Substitutions in a minibinder against a thioesterase domain-containing protein

The target is a thioesterase domain-containing protein from Bacteria candidate phyla.

Target sequence: MYLIRCYTPARVRGPAGAAHGGIVAAYLDEILGAAVVRATGRISVTGELTVRDVRPAPTETPLLGRGRLVADHGRYVDVEGSLEEFDAARVVATARGRFFPFATAGVTPGSAAS

Starting binder sequence: QRVPRDFGLYYLGLIPDGGPPRLRILIVDGDEPTARRIFRRAIDETERRLRALAGRLRTPAETSVARAALMREAVARYAAQQ

Here is the predicted structure of the unmutated complex.
Amino acid sequence: MYLIRCYTPARVRGPAGAAHGGIVAAYLDEILGAAVVRATGRISVTGELTVRDVRPAPTETPLLGRGRLVADHGRYVDVEGSLEEFDAARVVATARGRFFPFATAGVTPGSAAS
Amino acid sequence: QRVPRDFGLYYLGLIPDGGPPRLRILIVDGDEPTARRIFRRAIDETERRLRALAGRLRTPAETSVARAALMREAVARYAAQQ
């Protein structure tokens, strides 16, 4: 039997005041996907995502995320990133991903894609 | 061909306590010292404004929504000043 946990009080979200690892992974997936767009100009689908949980991610606390391209293999790209507490500079999690670009990201007026 | 850049993408995240998961990722393209300065100013302004709203926010969920919205607006403003 599955319990619905997406709206539960803080005491069932992992250690008190901490987010579940699945929520952290979702943030890192978005961070890495944004790094693909920044590096290649293309949107992508996640093929593989590996997250290393280093410590509990605090809720309601500013977090700093980083993402960068590691390698471009043509059909897919490898990216890495991290999430840390903003003030304490303590790493919460790190990630590596393999993303498959499939379309050009949206174009705004004045954006260069030449 | 990608334009050469020494800068990473930097995100300011806030994971809400309670309620459905919401992704509140704010992106600043630039060097890390610049991103940290923008984020620091935005965080400090947001907390000042939340203190000014104390007593008018009825629930932790309302505070969480307000914090995210104020932080997003402040990042946009300070990033535009660079």

All structures and effects on binding described here were computed, not measured.

Trial 1 applied R22H and E32Q to the starting binder, the first template, and was predicted to weaken binding greatly. Binder residue 22 hardly met the target in either form. In helix 1, the salt bridge from binder E32 to target R66 became a neutral hydrogen bond, and the pose shifted. Losing the charge pair may have mattered, but neither substitution was tested alone.

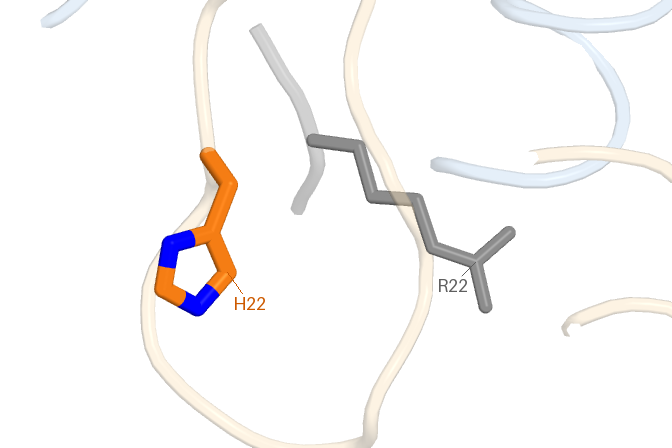
R22H, with no target residue near enough to draw; close-ups show old side chains in gray, new ones in orange and target residues in blue. Each close-up shows one of several predicted models, with close polar atoms joined by dashes; the discussion ignores those that don't recur across predictions.

Trial 2 built P21M and R36Y into the template, giving a much weaker predicted binder. Binder loop residue 21 lost its packing against target I23. In helix 1, tyrosine hydrogen-bonded to the backbone of target F86 but could not replace arginine's salt bridge with target E84.

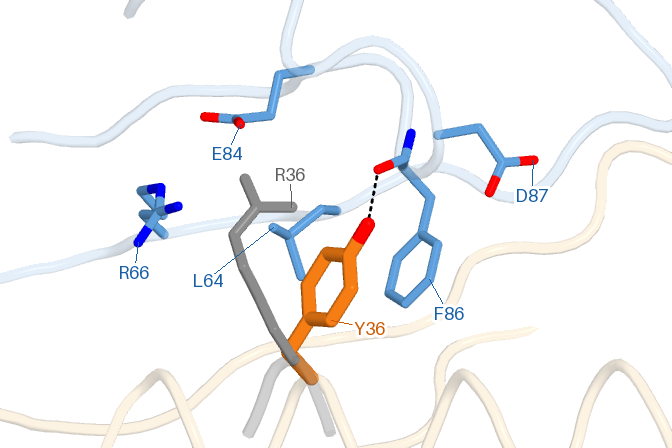
R36Y with target L64, R66, E84, F86 and D87.

In trial 3, P21L alone was predicted to be highly detrimental. Proline had rested against target I23, whereas leucine found no stable contact and the binder adopted a different pose. Proline's rigid ring may have helped position this template's loop.

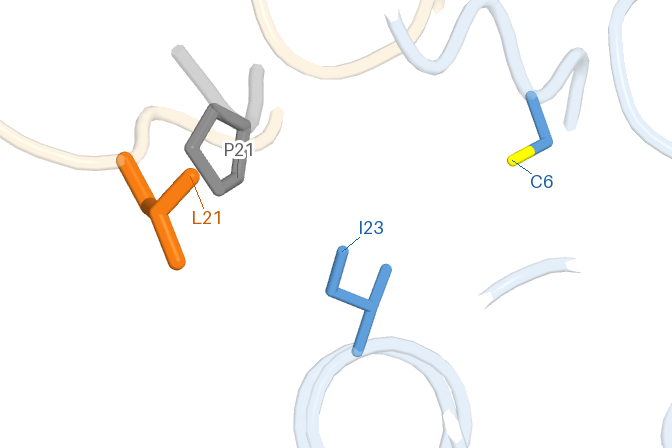
P21L with target C6 and I23.

With R67Y in trial 4, binding was expected to weaken. The salt bridge from binder helix 2 to target E60 disappeared, as did the hydrogen bond from binder S64 to that glutamate. Tyrosine made no lasting contact, suggesting that the acidic target loop favored a positive partner.

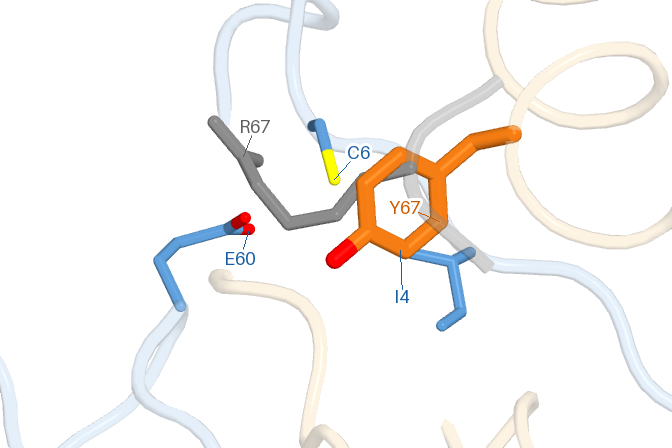
R67Y with target I4, C6 and E60.

The Y11F variant of trial 5 was modelled as the stronger binder and became the template. Removing the hydroxyl from this strand 1 residue cost a hydrogen bond to the backbone of target I31 and contact with A34. The ring still packed against target I31 and G65, and the backbone still paired with G65. A buried hydroxyl must repay the cost of shedding water, so this largely nonpolar site may have suited phenylalanine better.

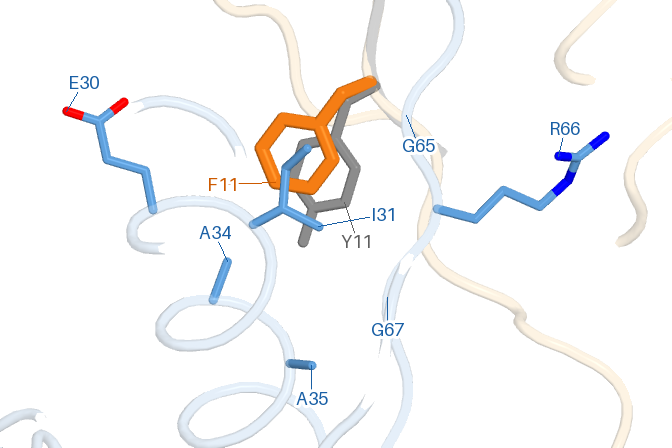
Y11F with target I31, A34, G65 and neighboring residues.

In trial 6, G13Q was predicted to harm binding severely. Binder G13 had paired its backbone with target L63. Glutamine instead reached target E60 and T61, the pose shifted, and binder L9 lost its backbone pairing with target G67. The long polar side chain apparently disturbed the alignment of strand 1.

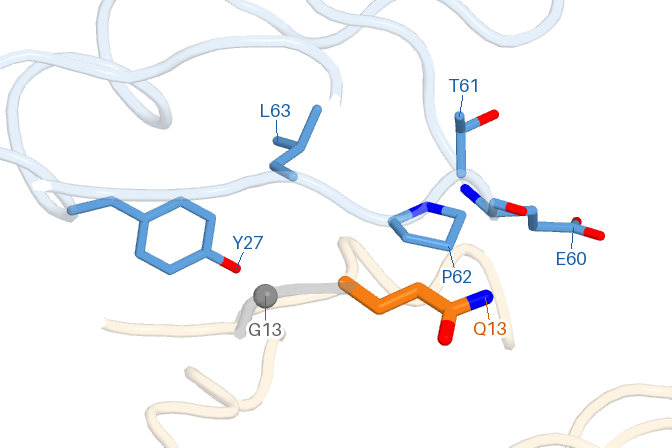
G13Q with target Y27 and E60 through L63.

When trial 7 combined G8W with G13Q, predicted binding fell sharply. Binder position 8 went from grazing target R38 to packing against Y2, L64 and R66. Glutamine turned toward target Y27, again without the L63 pairing. Since G13Q had already done poorly alone, this said little about tryptophan.

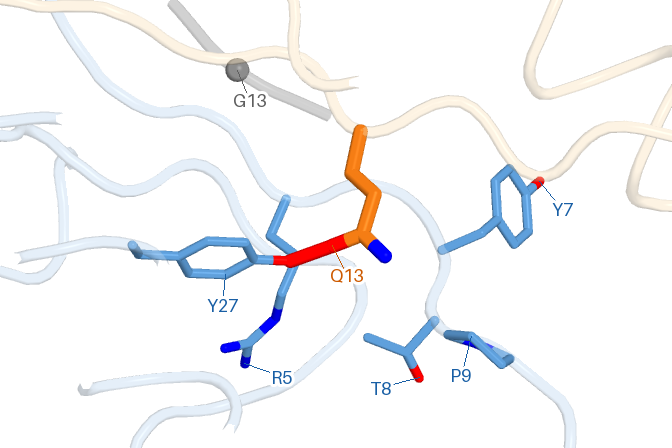
G13Q with target R5, Y7, T8, P9 and Y27, the old binder laid onto the new pose.

Trial 8 introduced D29P, F39H, I43M and S64E, producing a far weaker predicted binder. The original residues had provided a salt bridge to target R38, packing against target P62, L64 and F86, and a hydrogen bond to target E60. The variant could not be placed reliably, so no single cause could be identified.

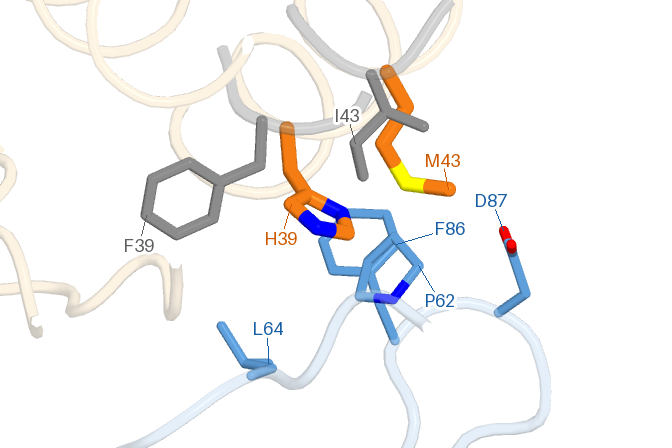
F39H and I43M with target P62, L64, F86 and D87, the variant laid onto the earlier design's pose.

In trial 9, G13V, L14T, D17S and P21L were together predicted to be roughly neutral, and the template stayed. Valine preserved the backbone pairing with target L63 while packing against Y27, L63 and L83. Threonine lost leucine's contacts with target Y27, T61 and P62, serine hydrogen-bonded to target E60, and binder L21 now reached target Y7. Neither G13 nor P21 was therefore indispensable, although gains may have masked losses.

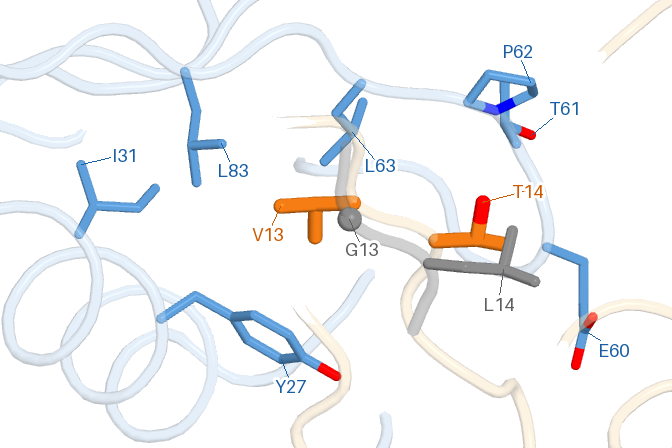
G13V and L14T with target Y27, E60, L63, L83 and neighbors, the old binder laid onto the new pose.

With L14V, L23Q, E32L and R40A in trial 10, binding was expected to decline. Binder positions 14 and 23 both lost backbone hydrogen bonds to target Y27. Leucine and alanine removed the helix 1 salt bridges to target R66 and D87, respectively. Any of these polar losses could have contributed.

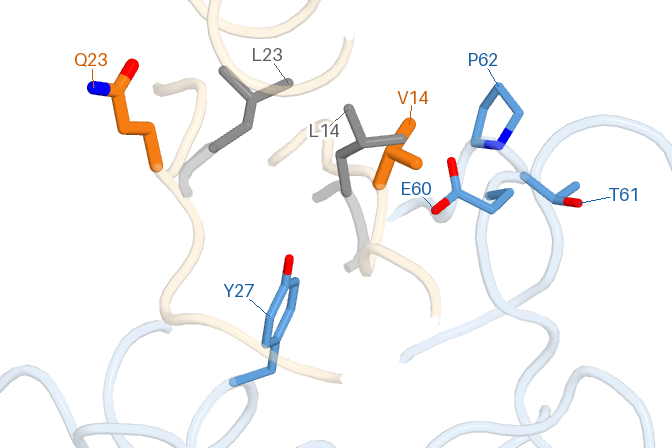
L14V and L23Q with target Y27, E60, T61 and P62, the old binder laid onto the new pose.

The trial 11 variant, carrying L9K, P16S, R24I and E32D, was computed to bind far more weakly. Lysine gave up the strand's packing against target A34 and A35 and put a positive charge beside R38. Isoleucine lost the salt bridge to target E30. Binder position 16 remained peripheral, and aspartate kept the bridge to target R66. Charge repulsion was a plausible but unisolated cause.

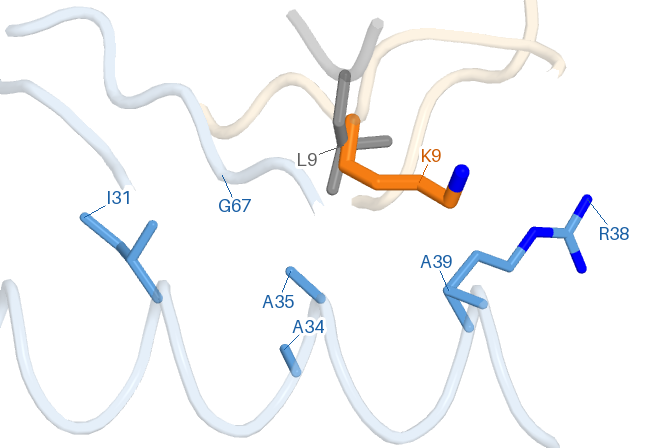
L9K with target A34, A35, R38, G67 and neighbors.

In trial 12, Y10E and F39H were predicted to be very damaging. Binder Y10 had lain against target R66, and binder F39 against target L64 and F86. With both rings replaced by more polar groups, no dependable pose emerged. F39H was shared with trial 8, making it a suspect without establishing its role.

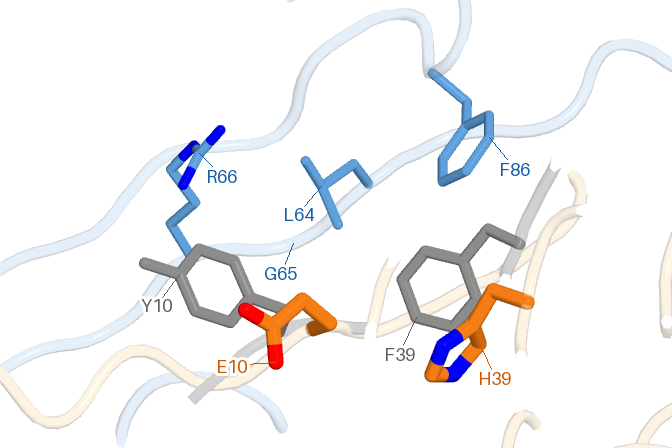
Y10E and F39H with target L64, G65, R66 and F86.

When L23P was applied in trial 13, predicted binding dropped steeply. Proline packed against target A26 and Y27, but this loop position lost its backbone hydrogen bond to Y27, and binder R24 lost its salt bridge to target E30. In this template, the new packing seemingly could not repay those losses.

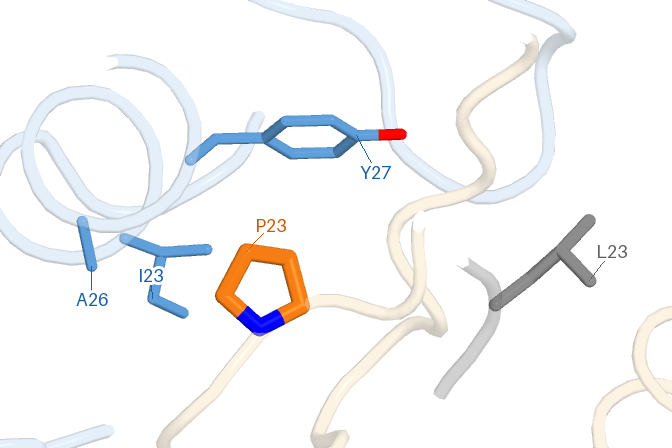
L23P with target I23, A26 and Y27, the old binder laid onto the new pose.

Trial 14 paired P21A with R24Y and gave a weaker predicted binder. Alanine kept contact with target Y27 but exchanged I23 for P9. In strand 2, tyrosine only brushed the target where arginine had packed against Y27 and paired with E30. As in trials 11 and 13, losing that salt bridge accompanied a decline.

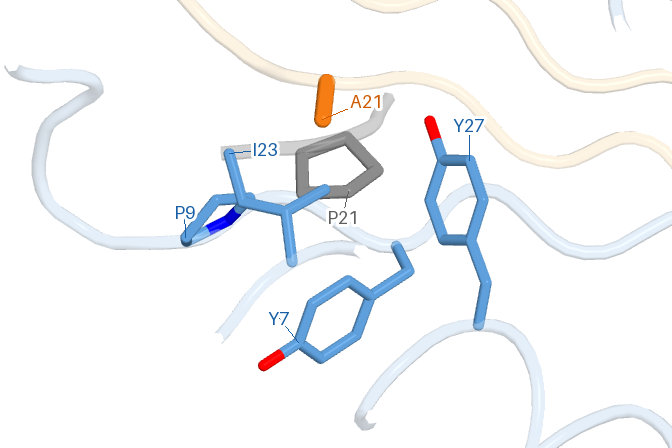
P21A with target Y7, P9, I23 and Y27, the old binder laid onto the new pose.

In trial 15, F7G, G8W, L12Y and I25L were predicted to benefit binding, and all entered the template. Tryptophan took over the target R66, G67 and R68 surface from binder F7 and also reached E80, while the new glycine's backbone hydrogen-bonded to target R38. Binder Y12 packed against target P62, which leucine had scarcely touched, and binder L25 gained contact with target E30 and I31. Broad rings lie well against arginine side chains, but the pose shifted and the gain belonged to the whole set.

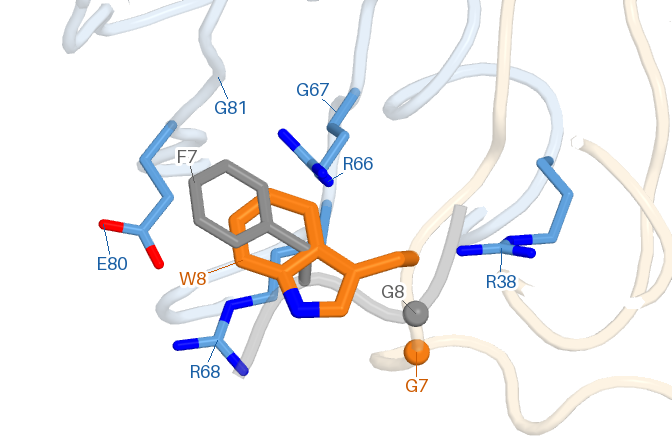
G8W and F7G with target R38, R66, G67, R68, E80 and G81.

With R5K and L23P in trial 16, binding was expected to strengthen, and both were carried forward. In the binder's N-terminal loop, lysine traded a salt bridge with target D72 for a backbone hydrogen bond to R38. Proline extended leucine's packing from target Y27 to A26 and E30. Unlike in trial 13, position 23 had no hydrogen bond to lose, and binder R24 gained one from its backbone to target Y27. That context may explain the reversal, though R5K could also have contributed.

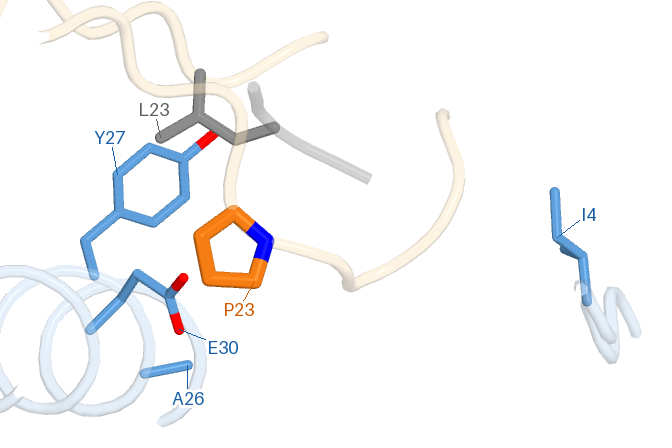
L23P with target I4, A26, Y27 and E30.

The L9V variant of trial 17 was modelled as neither stronger nor weaker, and was not kept. Valine touched target A35 instead of A34 while retaining contact with R38 and backbone pairing with G67. Either aliphatic side chain appeared to fit.

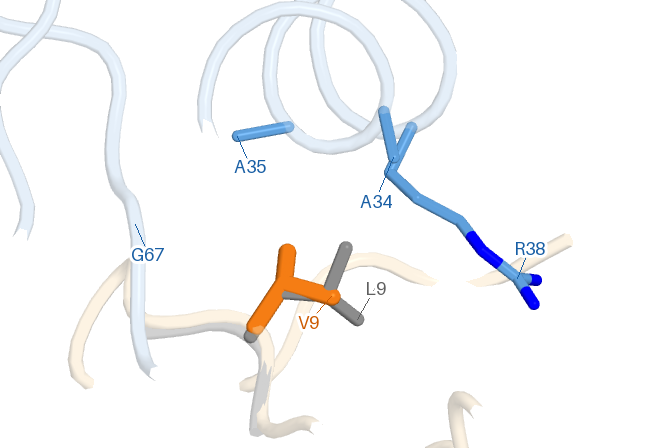
L9V with target A34, A35, R38 and G67.

The best design came from trial 16 and carried R5K, F7G, G8W, Y11F, L12Y, L23P and I25L. It had a confidently modelled interface and was predicted to bind far better than the starting binder.

Final binder sequence: QRVPKDGWLYFYGLIPDGGPPRPRLLIVDGDEPTARRIFRRAIDETERRLRALAGRLRTPAETSVARAALMREAVARYAAQQ

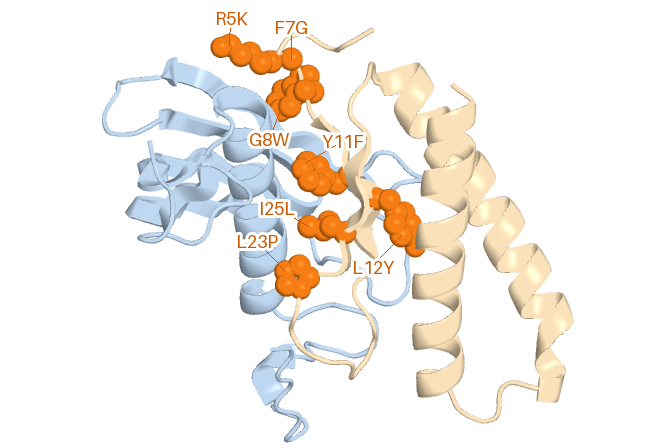
The final complex, with the target pale blue, the binder pale orange and side chains that differ from the start as orange spheres.

Overall, the predictions favored a binder strand pairing through positions 9, 11 and 13 with target G67, G65 and L63. It preferred an aliphatic residue at 9, phenylalanine at 11, and glycine at 13, where valine was tolerated in combination. Binder L14 and I15 covered the target surface around Y27 and E60. W8, Y12, P23 and L25 added packing, though their support came from combined substitutions and proline's depended on context.

Around that core, the favored designs kept binder F39 and I43 against target F86, acidic D29 and E32 opposite target R38 and R66, and basic R36, R40 and R67 opposite target E84, D87 and E60. The predictions argued most directly against glutamine at binder position 13, tyrosine at 67 and, in the starting binder, leucine alone at 21. More tentatively, they disfavored positive charge at 9, histidine at 39, and giving up hydrogen bonds to target Y27 without compensation.